The target was Mini-ribonuclease 3 from Mammaliicoccus.

Target sequence: MDKQSIKMLNPLSLAYMGDSILDTYVRKYIILKIKGKPNRLHQLSKQYVSAKGQAYVLNVLLEEDFFDEEELAIIKRGRNAKSYTKAKNTDIQTYRKSSAIEAVIGYLYLNDETERLELLINKMIEITEERVNTNG

Starting nanobody (both chains numbered sequentially): QVQLVESGGGLVQPGGSLRLSCAASGFTFRLYSMIWVRQAPGKGPEWIAYIYMRGSIIRDDSTKGRFTISRDNAKNTLYLQMTSLKPEDTALYYCARYASVLTETFYRGPGTQVTVSS

Here is the predicted structure of the unmutated complex.
Amino acid sequence: MDKQSIKMLNPLSLAYMGDSILDTYVRKYIILKIKGKPNRLHQLSKQYVSAKGQAYVLNVLLEEDFFDEEELAIIKRGRNAKSYTKAKNTDIQTYRKSSAIEAVIGYLYLNDETERLELLINKMIEITEERVNTNG
Amino acid sequence: QVQLVESGGGLVQPGGSLRLSCAASGFTFRLYSMIWVRQAPGKGPEWIAYIYMRGSIIRDDSTKGRFTISRDNAKNTLYLQMTSLKPEDTALYYCARYASVLTETFYRGPGTQVTVSS
């Protein structure tokens, strides 16, 4: 599948892939860096993969002009995509933002943009670390 | 190409103060966390302070609050304010940026020597 075809995939499908990829990188980071017990590892991973945490990261990266033109287009489509998730469990704007950043991850992964993907993942980890370590 | 260039080191008497600078280029400075590290002769590297991209800091307690990291994103510059300097603070001081948090790899500068002696 070529890059134009991947870019035009349904944003929720891109986010479906991105959710798995983010979780994979976060689990690797936690296991190698923090060296916690299994139940502690699960609690720690929630800080990095939660819809609220992902929405916060998206806001920070947008404020800092991190994303290029193609990534911004994916974000805009992802924020406008109709969701069928359980709305009562998550604020709709928070869910849309988390789905949008996951769609960028899915896009970068499917396009084999490994260097850009890892840069984004590193930024998400760093921003999350600042949020949880300084906001108490 | 990532470049980090430290300055502000030198010879200073015990109890004195120094301000180290790290000029950054070749990357978007405001998007990266930064770190000050020192290495005394015959010892391994010792991190001193870490500053997140938005300005929050983590300090190593061994300096007992005498060293303060800060950044000026408009000038692409990282700072280390050192006060109440002691002979044991004598070291090569350098700034660093993660190349990857996932692999714990770094870009670092050549460093600036700080010597605390009567």
């Amino acid at each position: 599948m070529d890059k134009q075809s991947i870019k035009m995939l349904n944003p929720l499908s891109l986010a479906y892939m991105g959710d798995s990829i983010l979780d994979t990188y976060v689990r690797k980071y936690i296991i190698l860096k923090i060296k916690g017990k299994p139940n502690r590892l699960h609690q720690l991973s929630k800080q990095y993969v939660s819809a609220k945490g992902q929405a916060y990261v998206l806001n920070v990266l947008l404020e800092e002009d991190f994303f290029d033109e193609e990534e911004l287009a994916i974000i805009k489509r992802g924020r406008n995509a109709k969701s069928y998730t359980k709305a009562k469990n998550t604020d709709i704007q928070t869910y849309r933002k988390s789905s949008a950043i996951e769609a960028v991850i899915g896009y970068l992964y499917l396009n084999d943009e490994t260097e850009r993907l890892e840069l984004l993942i590193n930024k998400m980890i760093e921003i999350t670390e600042e949020r949880v370590n300084t906001n108490g | 190409q990532v470049q980090l260039v430290e300055s502000g080191g030198g010879l200073v008497q015990p109890g004195g103060s120094l301000r180290l600078s790290c000029a950054a280029s070749g990357f978007t400075f405001r998007l990266y966390s930064m770190i000050w590290v020192r290495q005394a002769p015959g010892k391994g590297p010792e991190w001193i302070a870490y500053i997140y991209m938005r300005g929050s800091i983590i300090r190593d307690d061994s300096t007992k609050g005498r060293f303060t990291i800060s950044r000026d994103n408009a000038k692409n510059t990282l700072y280390l304010q050192m006060t109440s300097l002691k002979p044991e603070d004598t070291a090569l001081y350098y700034c660093a940026r993660y190349a990857s948090v996932l692999t714990e790899t770094f870009y670092r500068g050549p460093g600036t020597q700080v010597t605390v002696s009567s």

All structures and binding outcomes here were predicted by computer, and none was measured.

With L31Y in the binder's CDR1, predicted binding weakened. The leucine had rested against target E64, with its backbone hydrogen-bonded to target K123. The tyrosine variant could not be placed reliably, perhaps because the ring was too bulky for this spot, and L31 stayed.

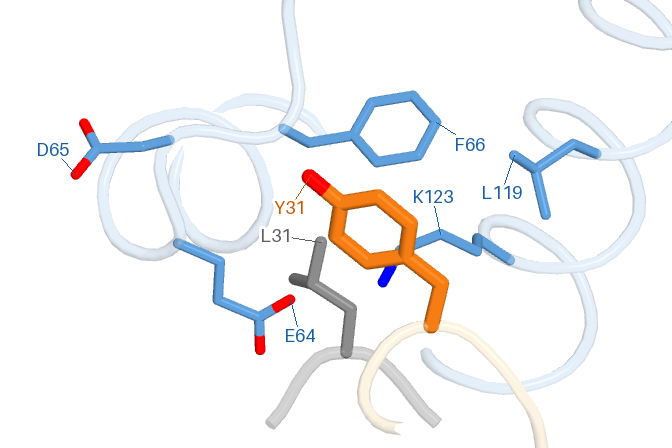
L31Y, with the old side chain in gray, the new one in orange, and target E64, D65, F66, L119 and K123 in blue. These views use one predicted model apiece and draw its polar contacts as dashes; some don't hold up in repeat predictions, and the text doesn't count them.

T105S, in CDR3, had essentially no effect on computed binding. Neither threonine nor serine made lasting contact with the target. A hydrogen bond between binder Y52 and target N133 disappeared at no evident cost, and the mutation was not kept.

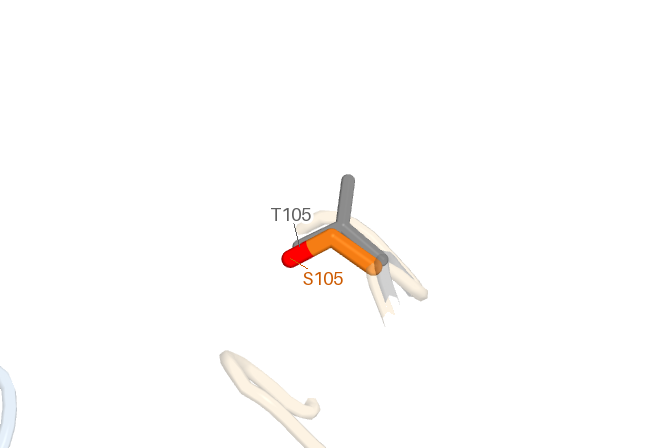
T105S, with no target residue near enough to show.

Adding L31I was expected to make binding no different. Isoleucine preserved the contact with target E64 and the backbone bond to K123, and also leaned on target F66 and K123. An aliphatic side chain of the same size seemed acceptable, but the extra contacts brought no gain, so leucine remained.

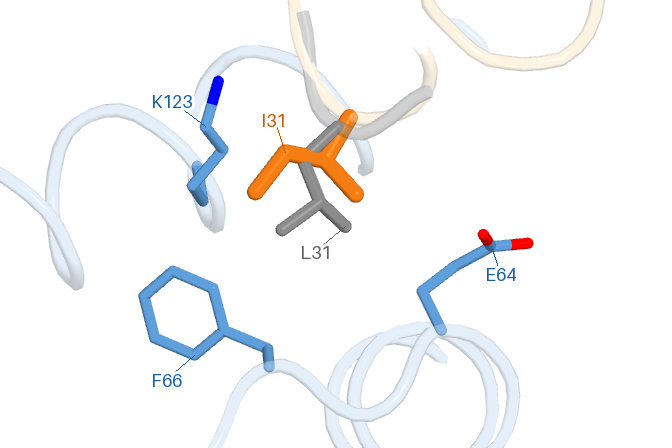
L31I beside target E64, F66 and K123.

When L31D was introduced, binding was predicted to weaken, and the mutation was dropped. No dependable bound arrangement emerged. Aspartate removed leucine's nonpolar surface and would have put a negative charge beside target E64, a plausible source of repulsion.

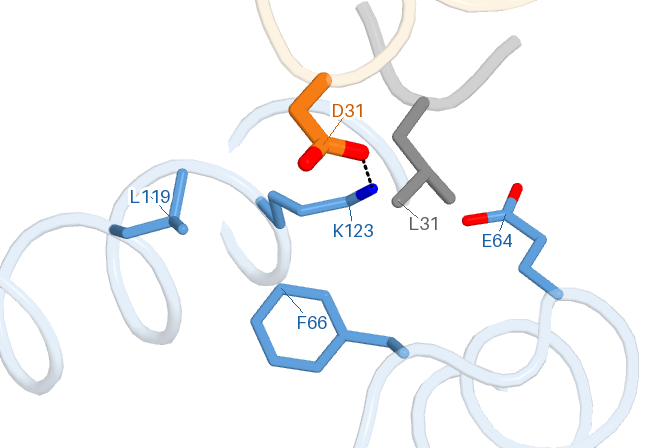
L31D with target E64, F66, L119 and K123.

With Y52N in CDR2, modelled binding came out weaker than for the working design. Tyrosine had lain along target E129 and E130 and hydrogen-bonded to N133. The variant's position on the target was uncertain, but asparagine was probably too short to do both jobs. Y52 was retained.

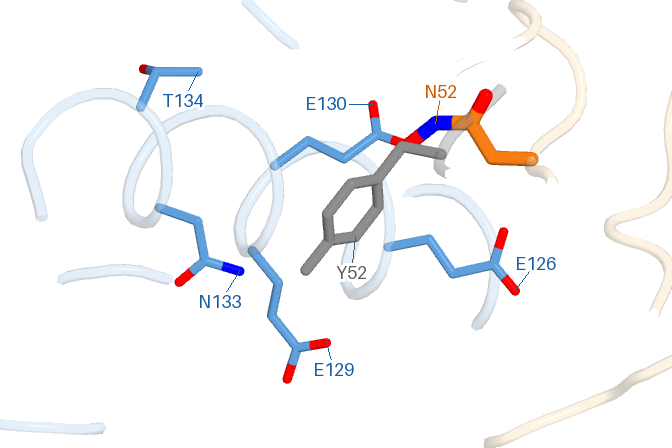
Y52N near target E126, E129, E130, N133 and T134.

The predicted effect of R54L, also in CDR2, was stronger binding. Arginine had touched target V60 and formed salt bridges with E63 and E64. Leucine gave up the bridges, kept the V60 contact, and settled against target E130, adding a backbone hydrogen bond to it. A compact nonpolar group may have fitted better here, and exposed salt bridges often contribute little because water competes for the charges. R54L entered the working design.

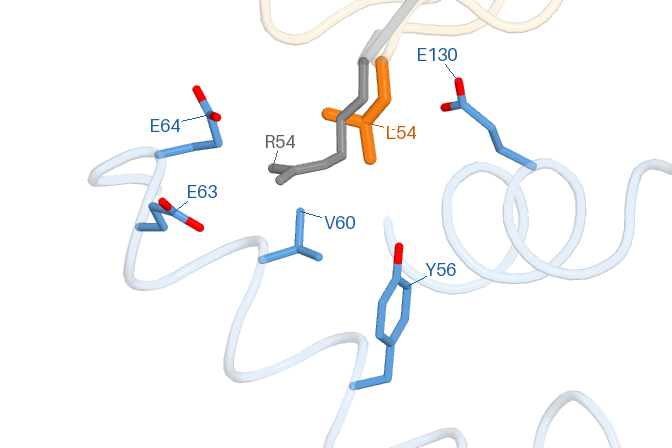
R54L among target Y56, V60, E63, E64 and E130.

With L54F, computed binding weakened. Leucine's contacts with target V60 and E130 gave way to a complex too uncertain to interpret. Since phenylalanine is also nonpolar, its larger, flatter shape was the likelier problem. L54 stayed.

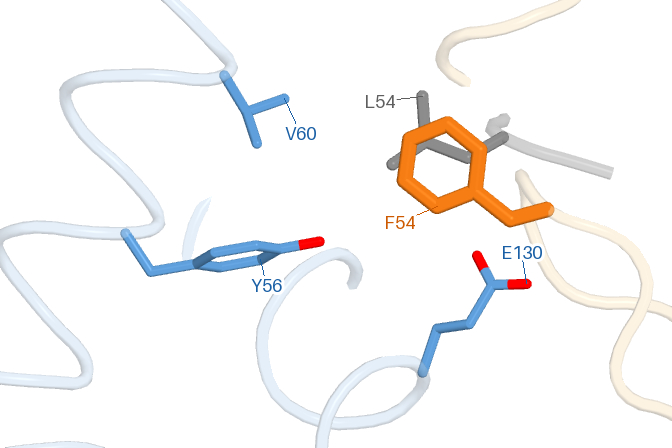
L54F beside target Y56, V60 and E130.

M34L in CDR1 and S56G in CDR2 together had a favorable effect on predicted binding, and both were carried forward. Binder position 34 had no consistent target contact before or after. At 56, glycine lost serine's side-chain hydrogen bond and packing with target E130 but kept the backbone bond. Binder Y52 now reached target T134, and binder I58 reached target N133. Removing the side chain may have let CDR2 sit closer to the helix, though neither mutation was tested alone.

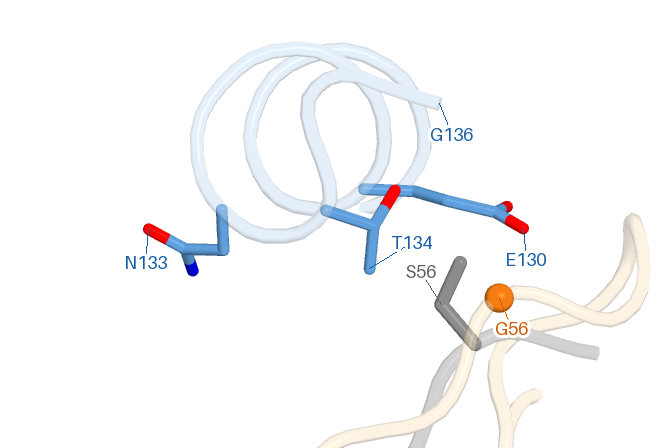
S56G with target E130, N133, T134 and G136.

Adding I58L in CDR2 was expected to leave binding about the same. Both isomers rested against target N133, suggesting that the branching of the side chain mattered little there. The working design kept I58.

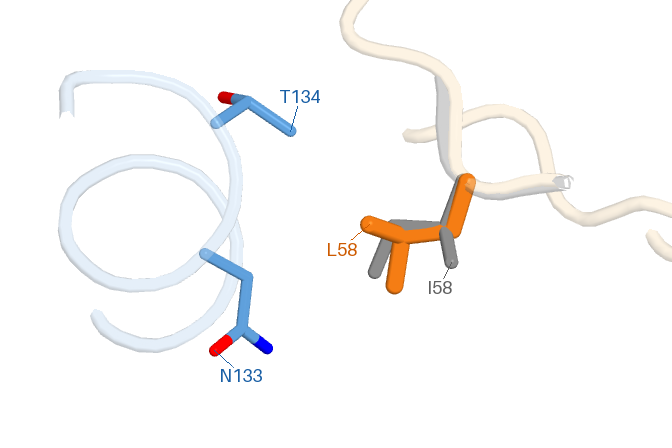
I58L next to target N133 and T134.

When V101T was introduced into CDR3, binding was predicted to weaken. Valine had sat against target Y29 and E126, with a backbone bond to N122. Threonine kept that bond and the Y29 contact, but traded E126 for packing and a further hydrogen bond with N122. Binder E104 gained contact with target K33, while hydrogen bonds from binder S33 to target E126 and from the binder L102 backbone to target N122 were lost. The new hydroxyl may have pulled the loop out of its better arrangement. V101 was retained.

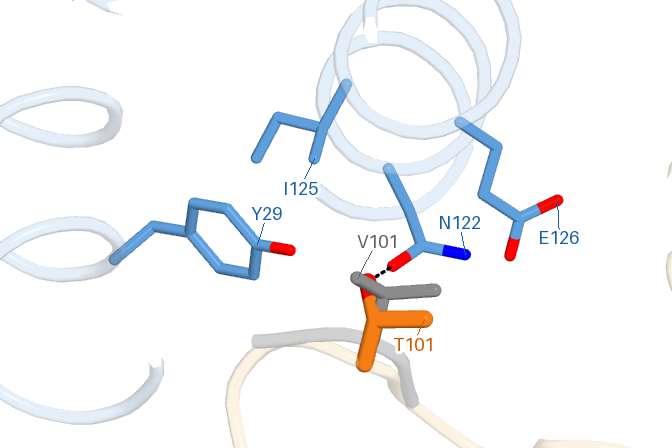
V101T among target Y29, N122, I125 and E126.

With M53V and G55E in CDR2, modelled binding came out far weaker than for the working design, and both were discarded. Methionine had covered target I127, and the glycine backbone had hydrogen-bonded to target E130. The variant found no convincing placement. Valine might have fallen short of I127, or glutamate might have strained the loop or repelled E130, but the effects could not be separated.

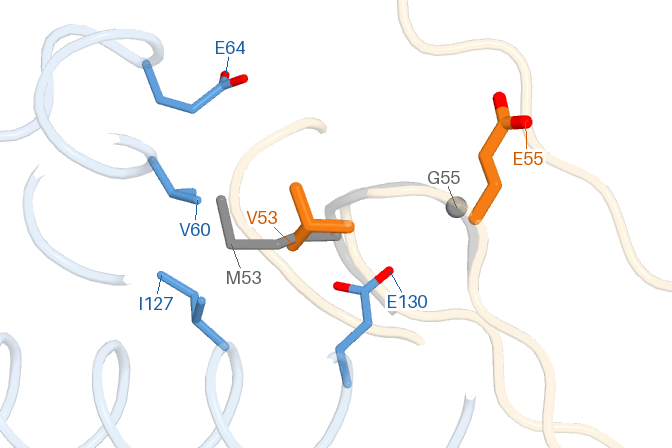
M53V and G55E laid onto the earlier design's pose, with target V60, E64, I127 and E130.

The computed effect of S33G in CDR1 was stronger binding, and it joined the working design. Serine had hydrogen-bonded to target E126, whereas glycine only grazed that residue. The contacts did not explain the gain, although extra room or backbone freedom could have helped.

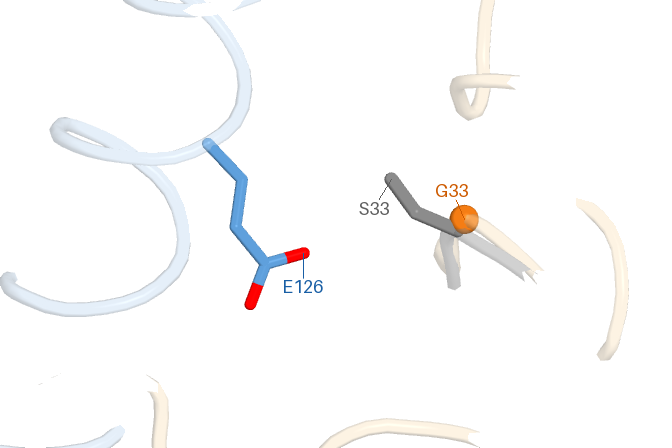
S33G beside target E126.

With G56K in CDR2 and E104Y in CDR3, predicted binding weakened. Lysine kept the backbone bond to target E130 and added packing there, while tyrosine stayed against target K33 without glutamate's salt bridge. Binder I58 picked up target N135, but binder Y52 lost its bond to target N133 and its contact with T134, and binder L102 came away from target Y29. Those losses may have outweighed the gains. Neither mutation was kept.

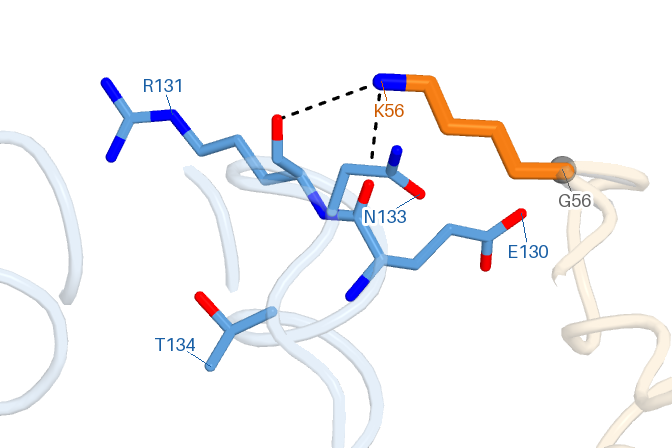
G56K with target E130, R131, N133 and T134.

G56K alone had a strongly unfavorable effect on modelled binding. Where glycine had allowed a backbone bond to target E130, the lysine variant yielded no trustworthy geometry. A long side chain probably crowded the loop, despite carrying the opposite charge to E130. The milder loss in the double variant suggested that E104Y had partly compensated. G56 stayed.

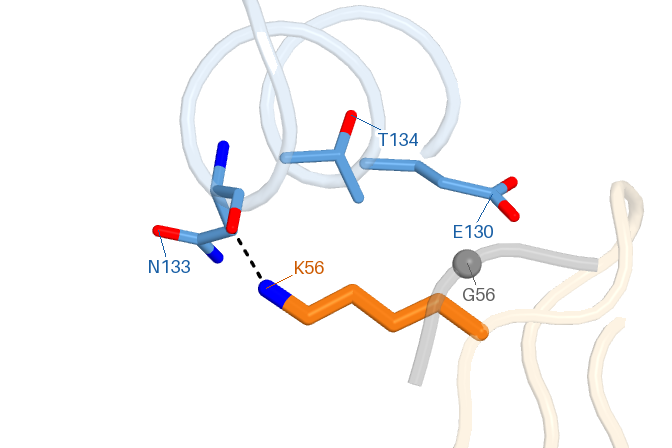
G56K near target E130, N133 and T134.

Adding R30F in CDR1 was expected to make binding much weaker. Arginine had held target E64 through both a salt bridge and a hydrogen bond to its backbone. Phenylalanine merely lay against E64, so these polar interactions appeared far harder to replace than those of the arginine at binder position 54. R30 was retained.

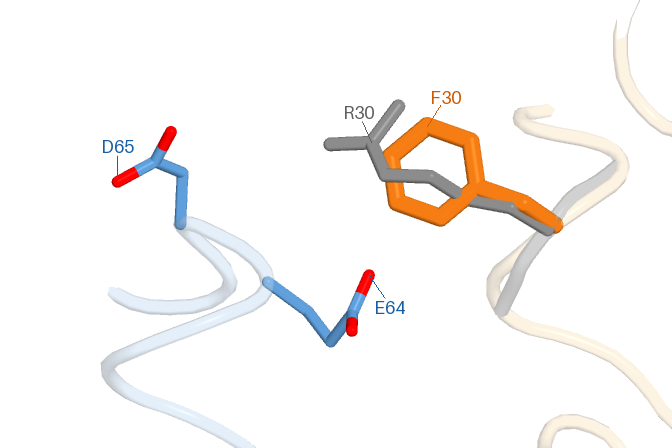
R30F beside target E64 and D65.

When E104Q was introduced into CDR3, binding was predicted to improve, and the mutation was adopted. Glutamine remained against target K33 but gave up the salt bridge, so the contacts alone did not account for the result. One possibility was that a neutral amide cost less to draw out of water than a carboxylate.

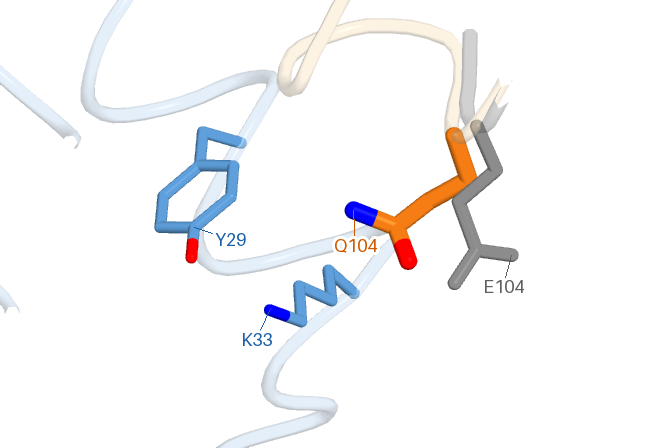
E104Q with target Y29 and K33.

With L54Y in CDR2, computed binding came out far weaker than for the working design. Tyrosine kept the contact with target V60 and the backbone bond to E130, and added a hydrogen bond to E64, but no longer packed against E130. Binder V101 gained contacts with target N122 and I125. Taken with L54F, this suggested that an aromatic ring fitted poorly here even when it made a new bond. Leucine remained.

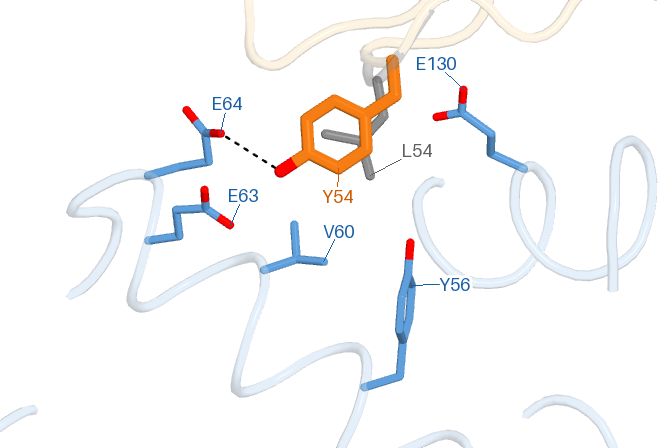
L54Y among target Y56, V60, E63, E64 and E130.

The predicted effect of M53K in CDR2 together with Y98Q in CDR3 was much weaker binding, and neither was kept. The variant had no well-defined binding mode. Methionine had contacted the nonpolar target I127, probably a poor neighbor for a charged lysine. Binder Y98 had no persistent target contact but might have supported its loop, so the loss could not be assigned to either mutation.

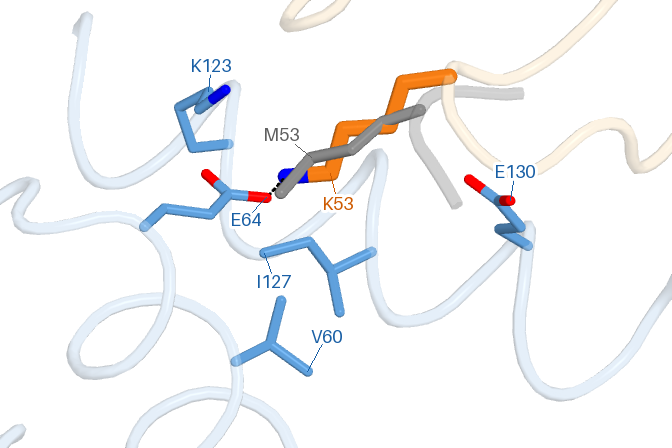
M53K with target V60, E64, K123, I127 and E130.

The best design carried S33G, M34L, R54L, S56G and E104Q. It was predicted to bind far better than the starting nanobody, with moderate confidence in the modelled interface.

Final sequence: QVQLVESGGGLVQPGGSLRLSCAASGFTFRLYGLIWVRQAPGKGPEWIAYIYMLGGIIRDDSTKGRFTISRDNAKNTLYLQMTSLKPEDTALYYCARYASVLTQTFYRGPGTQVTVSS

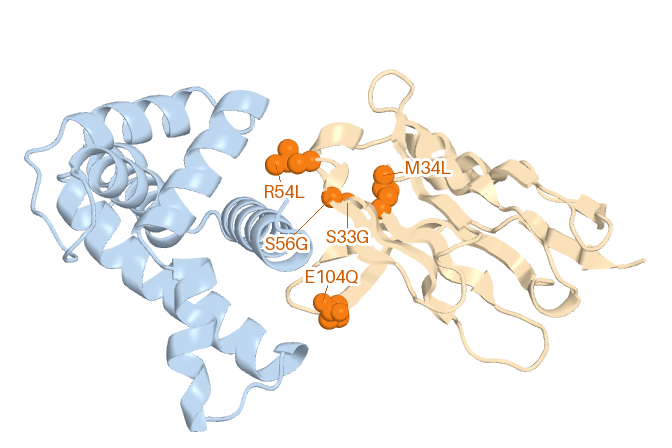
The whole final complex, with the target in pale blue, the binder in pale orange, and side chains that differ from the start as orange spheres.

Overall, the predictions favored a binder that held target E64 with arginine at position 30 and placed leucine or isoleucine at 31, beside target E64 and K123. In CDR2 they favored tyrosine at 52 along target E129 to T134, and leucine at 54 against target V60 and E130. Glycines at 55 and 56 joined L54 in backbone hydrogen bonds to target E130, and M53 covered target I127, although binder positions 53 and 55 were only changed in double variants. In CDR3, nonpolar V101 and the unvaried L102 met target Y29 and Y25, respectively, and bonded to target N122 through the backbone. Glycine was preferred to serine at binder position 33, and glutamine to glutamate at 104.

The predictions disfavored aromatic rings at binder positions 30, 31 and 54, aspartate at 31, a short amide at 52, lysine at 56 and a hydroxyl at 101. Apart from R30, close fit seemed to matter more on this surface than pairing each target charge with its opposite.